Q: What are the target and the starting minibinder like? Here are the sequences.

Target, a bacterial ThiS family protein: MKVNFRIEGIPALYKLMKKRKKLDFVFNGNTLQDLVNGLISKFGPSVKTILLDKKDEIDIEYRVAVNMIKHLPYGERMDEVLNEGDVVHIMTVG

Starting binder: MLTPRQQELIELMKENFKRNEKEMRALIESKKGTLSEAEYAAFVEKMYRHLRVDVKMSLEELEENQ

Modelled complex:
């Protein structure tokens, strides 16, 4: 599956992405969990430390949005099904 | 003056914000009494930060679509 992956306010991940905030990203599967697993595989285990909490879910520090208008609620977002060509933002809430 | 595309985006963003606020209020209420007083206050503060980020990102998307 291919999505447009975007970040805002995550300096450590920005550095891993070679100072880019946007990436066309191909990964195996179709959920937000699968996207995160793909990012860990591509950029290394540091992605887990940067993005995930102790439960291996995206940390409460981050807001996730799909296509700018679907903001995924904290707690039950890892199973969210993504579609080909979606724009997926992960943003610090600071 | 807003373009028809910008007007459509604004209406979608308003509906999304209303839904997110409702879901956030329900989530905050569901955590009441399950956390210590300090943990609950921090949780509530973080949830309001989520809503503020939604507004910031919506404004940035509107600027990019001019």
């Amino acid at each position: 599956m291919k999505v447009n992956f975007r970040i805002e306010g995550i300096p450590a991940l920005y550095k891993l992405m070679k100072k880019r905030k946007k990436l066309d990203f191909v990964f195996n599967g179709n959920t937000l969990q699968d996207l995160v697993n793909g990012l860990i595989s591509k950029f290394g285990p540091s992605v887990k430390t940067i993005l995930l909490d102790k439960k291996d879910e995206i940390d409460i520090e981050y807001r996730v949005a799909v296509n700018m208008i679907k903001h995924l609620p904290y707690g039950e977002r890892m199973d969210e099904v993504l579609n080909e060509g979606d724009v997926v933002h992960i943003m610090t809430v600071g | 003056m807003l373009t028809p595309r910008q007007q459509e985006l604004i209406e979608l963003m308003k509906e999304n914000f209303k839904r997110n606020e409702k879901e956030m209020r329900a989530l905050i209420e569901s955590k009441k009494g399950t956390l210590s007083e300090a943990e609950y206050a921090a949780f509530v503060e973080k949830m309001y930060r989520h809503l503020r980020v939604d507004v910031k990102m919506s404004l940035e998307e509107l600027e990019e679509n001019q």

A: The target site combines strand residues, including R63, I69, H71 and M91, with loop residues such as I60, E61, M68, P73 and V93. The helical binder starts without a reliable placement. All structures and outcomes here come from computation, not measurement. Each variant is compared with the reference, the best design so far.

Q: What do N16W in helix 1 and H50F and M57I in helix 2 do?

A: They are predicted to be damaging. Despite the added hydrophobic surface, the binder finds no convincing pose.

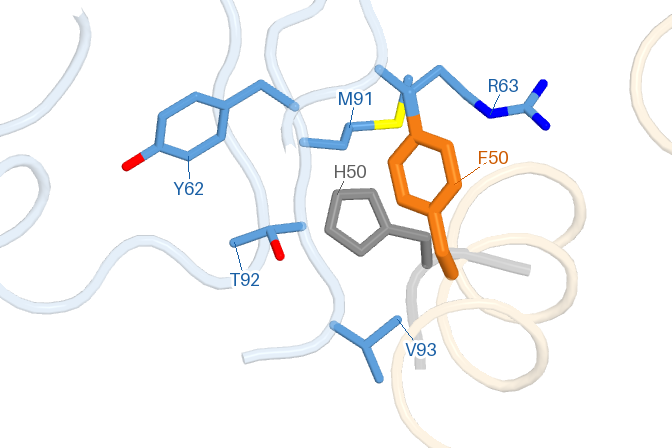
H50F near target R63, M91 and V93, with the old side chain gray, the new one orange and target residues blue. These views use one predicted model apiece and draw its polar contacts as dashes; the text follows the consensus of the predictions, so the two can differ.

Q: And L12M, N16F and F43L?

A: This variant underperforms in silico. Helix 1 gains an aromatic ring and helix 2 loses one, but placement stays uncertain.

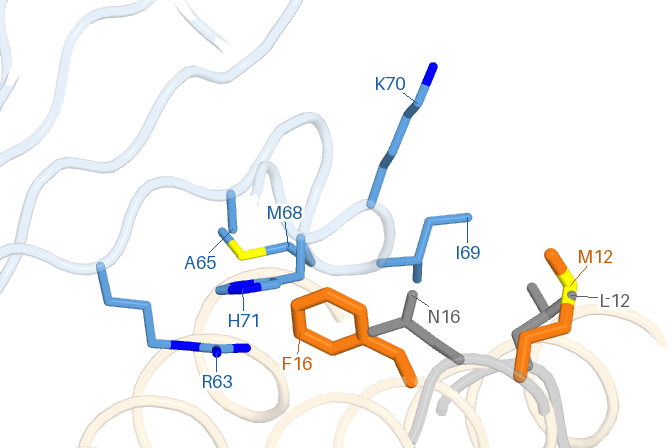
N16F and L12M with target M68, I69 and H71.

Q: What about L27V with R49V?

A: The pair is predicted to be damaging. Valine suits helices poorly, which might contribute, though there are no dependable contacts to check.

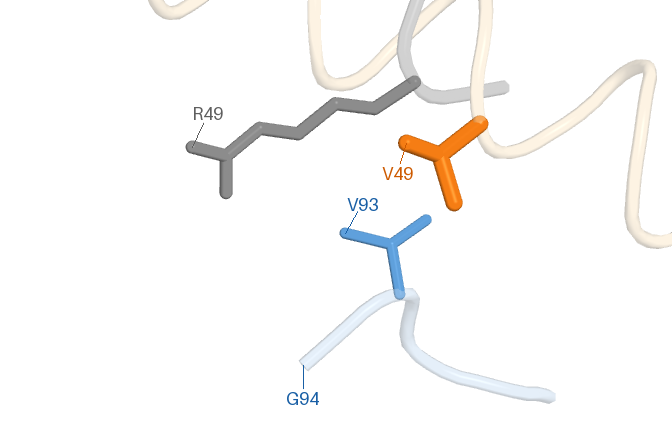
R49V with target V93 and G94.

Q: How do N16H, R49A and E64D fare?

A: They underperform in silico. Adding an imidazole, removing a positive charge and shortening an acid leave the interface undefined.

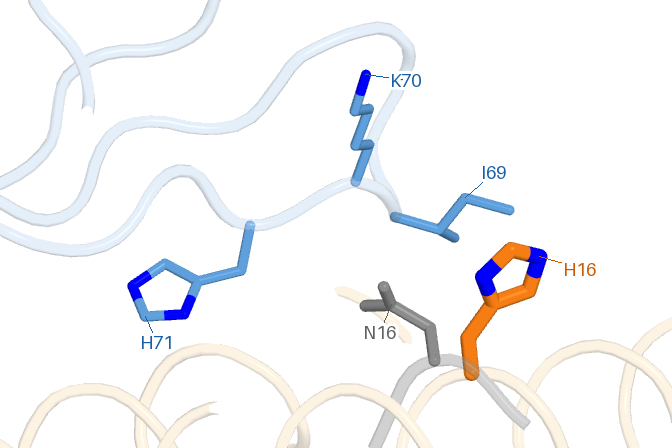
N16H with target I69, K70 and H71.

Q: Suppose L27V comes with R49L and M57S?

A: That is also predicted to be damaging. Without a settled pose, the cause is unclear.

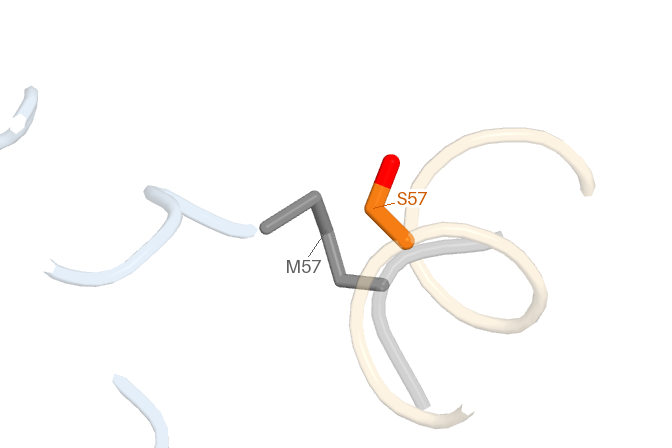
The binder around M57S.

Q: What follows from K46N and R49K?

A: The variant underperforms in silico. Helix 2 loses some positive charge, and no trustworthy docking emerges.

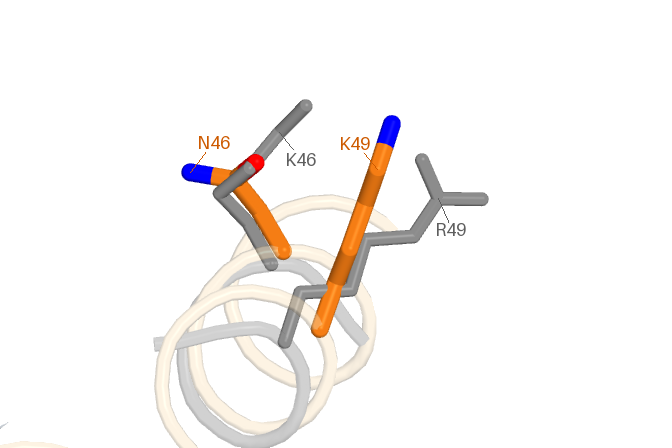
The binder around K46N and R49K.

Q: And L12E with E23H, both in helix 1?

A: These substitutions are predicted to be damaging, with placement still unresolved. The starting design remains the reference.

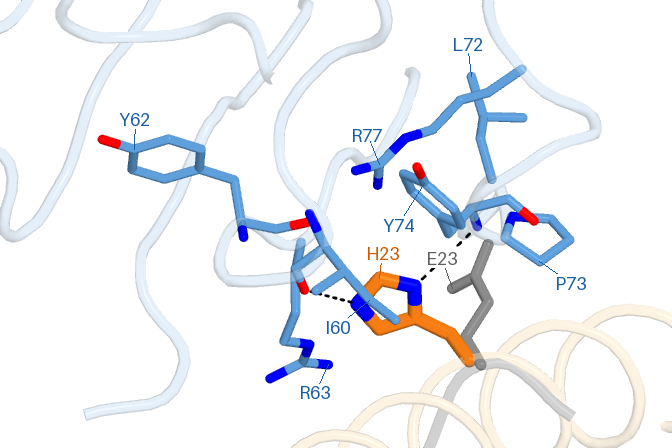
E23H with target R63, P73 and Y74.

Q: What about L12K, K56E and E61Y?

A: This variant outperforms the start by a wide margin in silico and becomes the reference. A defined pose appears: binder K12 lies against target I69, and binder Y61 against target N67, M68 and V87. A ring plausibly suits that largely nonpolar patch better than glutamate. Binder E56 makes no lasting contact, but the substitutions arrive together, so none earns sole credit.

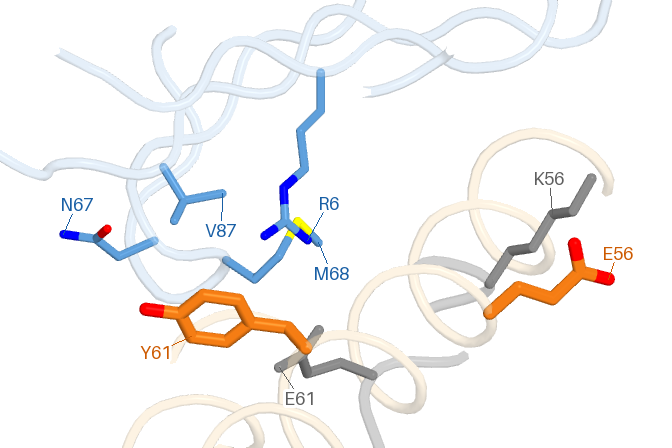
E61Y and K56E with target R6, N67, M68 and V87.

Q: From there, what do N16D, R19P and Y61W do?

A: They are predicted to be severely damaging. In the reference, binder N16 hydrogen-bonds to target H71 and the M68 backbone, while binder R19 only grazes target I69. The pose now becomes unreliable, perhaps because proline disrupts helix 1, aspartate lacks asparagine's donor group, or tryptophan crowds the tyrosine's patch.

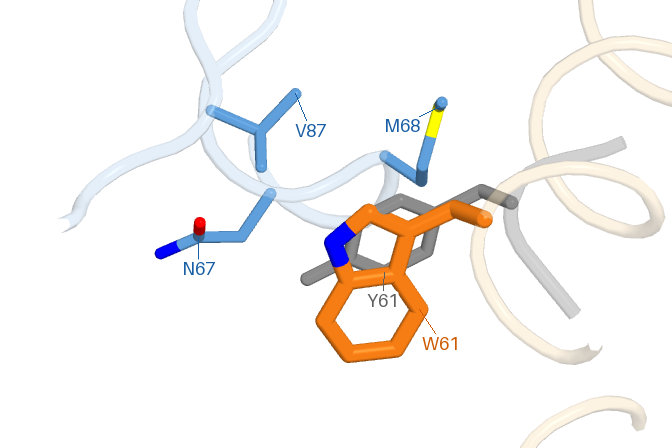
Y61W with target N67, M68 and V87.

Q: And D54N, M57R and E60D?

A: The variant underperforms badly in silico, losing its defined placement. Binder D54 gives up the charge behind its salt bridge to target R63. Arginine replaces a methionine nestled against target M68, H89 and M91, where charge is probably unwelcome. Shortening binder E60 may also strain its bridge to target K22.

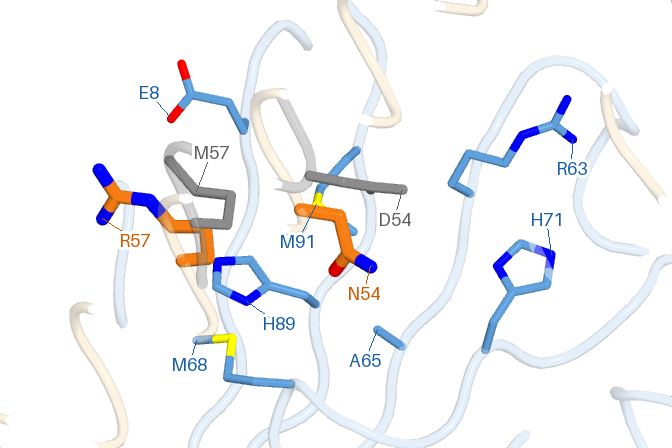
M57R and D54N with target R63, M68, H71, H89 and M91.

Q: How about H50F, V53I and E60R?

A: These are predicted to be highly damaging, and no clear pose survives. In the reference, binder H50 rests on target R63, T92 and V93, and binder V53 on target E8 and M91. Larger side chains may fit poorly there, while E60R could turn attraction to target K22 into repulsion.

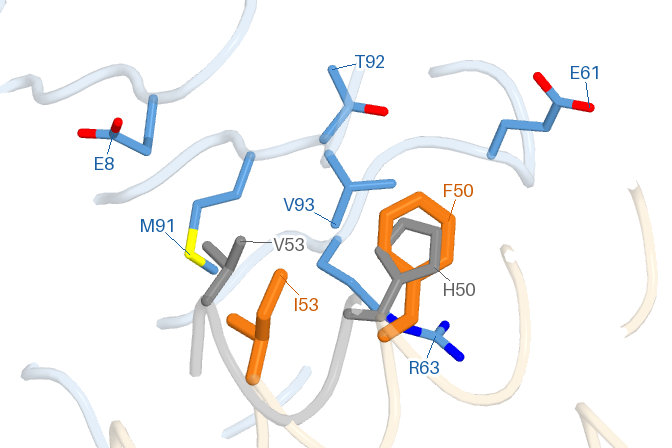
H50F and V53I with target E8, R63, M91 and V93.

Q: What happens with K46M, H50Q and E60F?

A: They underperform heavily in silico. The salt bridges from binder K46 to target E61 and from binder E60 to target K22 can no longer form, and position 50 loses its ring. Any of these losses could explain why docking turns uncertain.

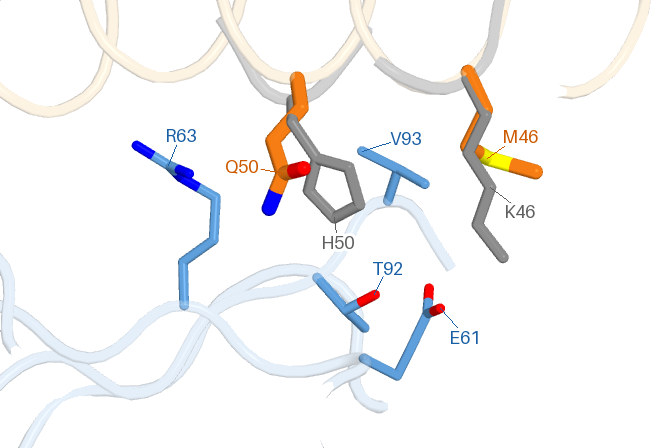
H50Q and K46M with target E61, R63, T92 and V93.

Q: And M24E, Y61F and E64R?

A: The set is predicted to be damaging. In a shifted pose, binder E24 forms a salt bridge with target R63, which methionine only brushes, and hydrogen-bonds to the target Y74 backbone. Binder F61 keeps target M68 but trades N67 and V87 for I69. Binder position 64 loses its bridges to target R6 and K22 and puts a positive charge beside that R6, possibly outweighing the gains.

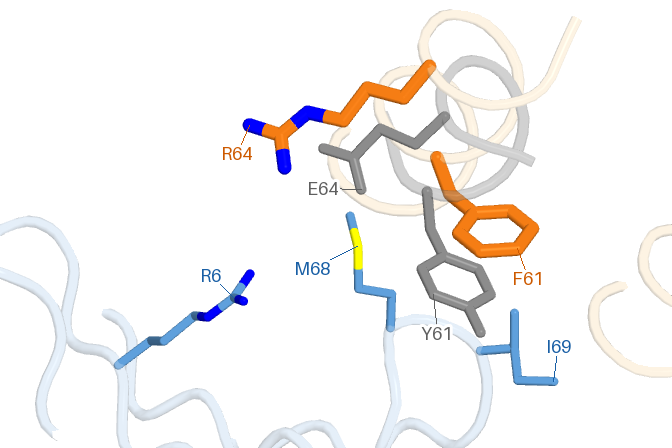
Y61F and E64R with target R6, M68 and I69.

Q: What if K12I accompanies V53I and E60R?

A: In silico, this greatly underperforms the reference. The contacts these positions make with target I69, M91 and K22 give way to an uncertain pose. V53I and E60R recur in sharp setbacks, which casts suspicion on them without isolating either.

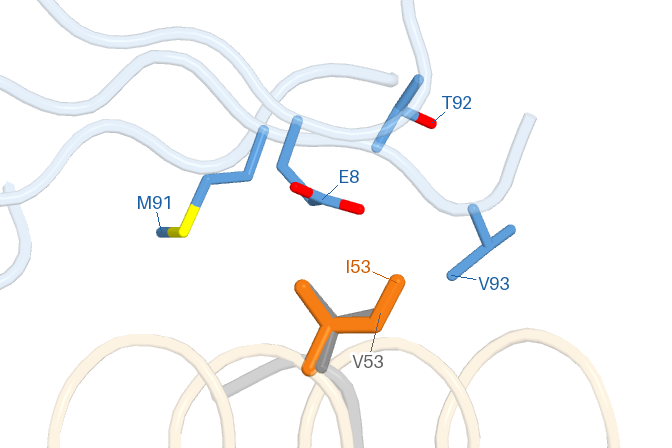
V53I with target E8, M91, T92 and V93.

Q: How do M47L and R49K compare?

A: Though conservative, they are predicted to be very damaging, leaving no reliable placement. In the reference, binder R49 touches target V93 and binder M47 has no persistent partner, so the contacts hardly explain so large an effect.

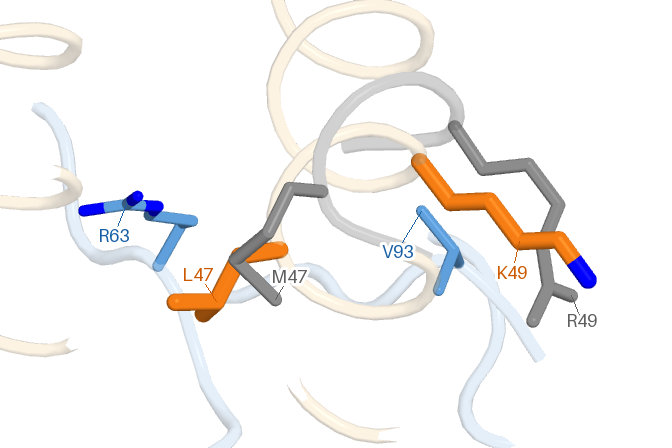
R49K and M47L with target R63 and V93.

Q: What about E23H with V53F?

A: The pair is predicted to be advantageous and is carried forward. Where binder E23 has no regular partner, H23 meets target P73 and E76 and hydrogen-bonds to the Y74 backbone. Removing an acid near target E76 may help. Binder F53 keeps target M91 and exchanges E8 for R63 and V93, a surface its broad ring probably covers well.

The pose shifts too. Binder F43 reaches target I60 and binder F17 meets target H71, while binder N16 loses its packing against target I69 and its hydrogen bond to the H71 side chain.

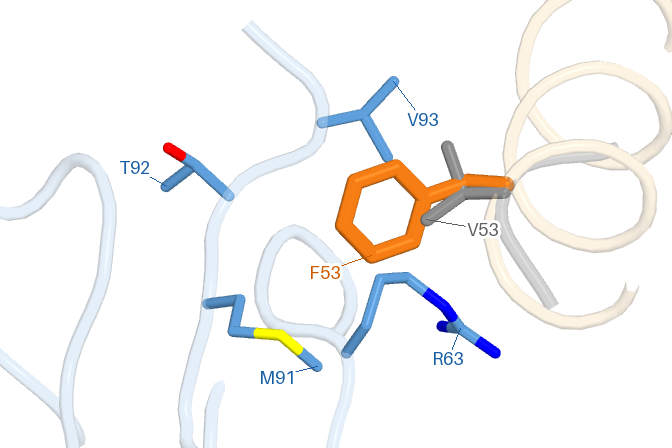
V53F with target R63, M91, T92 and V93.

Q: And R49K, L62I and E64K?

A: This variant outperforms the reference in silico and replaces it. Binder I62 settles against target I69, whereas leucine has no consistent contact. That nonpolar packing may offset position 49 losing target V93 and binder F17 losing target H71. Position 64 has no stable partner before or after. R49K thus appears in both gains and setbacks, and its own effect is unknown.

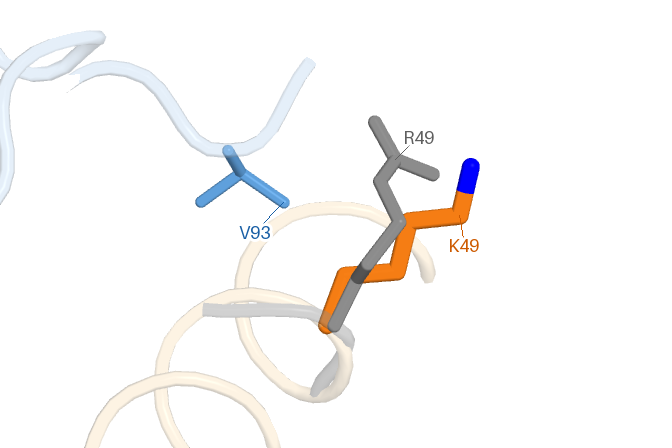
R49K with target V93.

Q: What do I10L, K14R and E15A do?

A: They are predicted to be tolerated, with essentially no change, so the reference stays. These helix 1 positions make no sustained target contact in either form, and binder F17 regains target H71 without evident benefit.

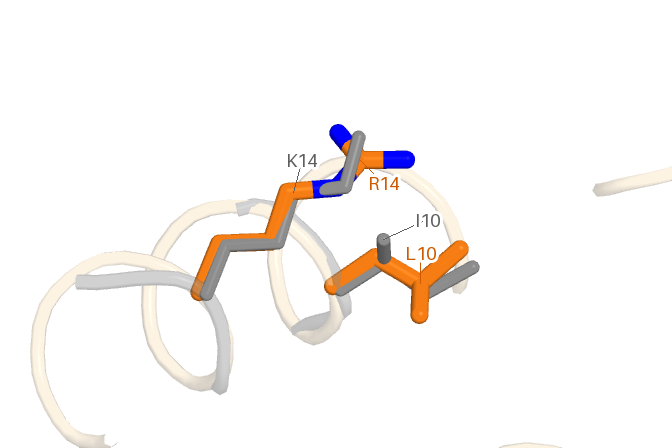
The binder around I10L and K14R.

Q: Which design is best overall?

A: The one carrying L12K, E23H, R49K, V53F, K56E, E61Y, L62I and E64K. It far outperforms the start in silico, with a confidently predicted interface.

Its sequence: MLTPRQQELIEKMKENFKRNEKHMRALIESKKGTLSEAEYAAFVEKMYKHLRFDVEMSLEYIEKNQ

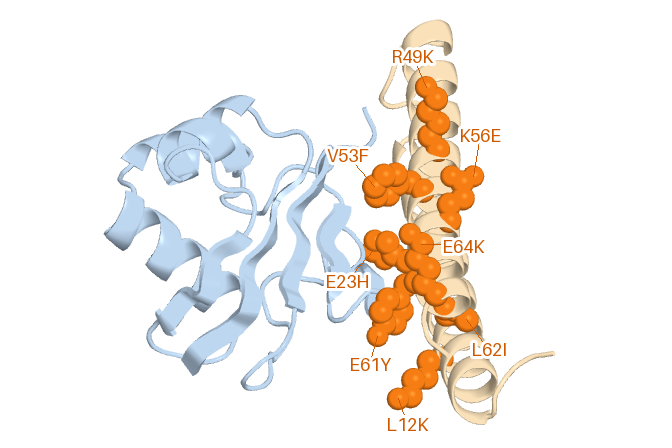
The whole complex, with the target pale blue, the binder pale orange and side chains that differ from the start as orange spheres.

Q: What does this target want from a binder?

A: The predictions favor nonpolar and aromatic side chains along helix 2. Binder F43 and M47 cover target I60, and binder F53 covers target R63, M91 and V93. Binder M57 sits among target A65, M68, H71, H89 and M91, while binder Y61 and I62 gather around target I69.

They also favor matched polar partners: binder K46 for target E61, binder H50 and D54 for target R63, and binder S58 for target H71 and the M68 backbone. Helix 1 supplies hydrogen bonds, from binder N16 and N20 to the target H71 backbone and from binder H23 to target E76 and the Y74 backbone.

They disfavor combinations that put proline in helix 1, place a charge at binder position 57, neutralize binder K46 or D54, or replace binder H50 or E60. Those substitutions all come in groups, so each individual warning is an inference.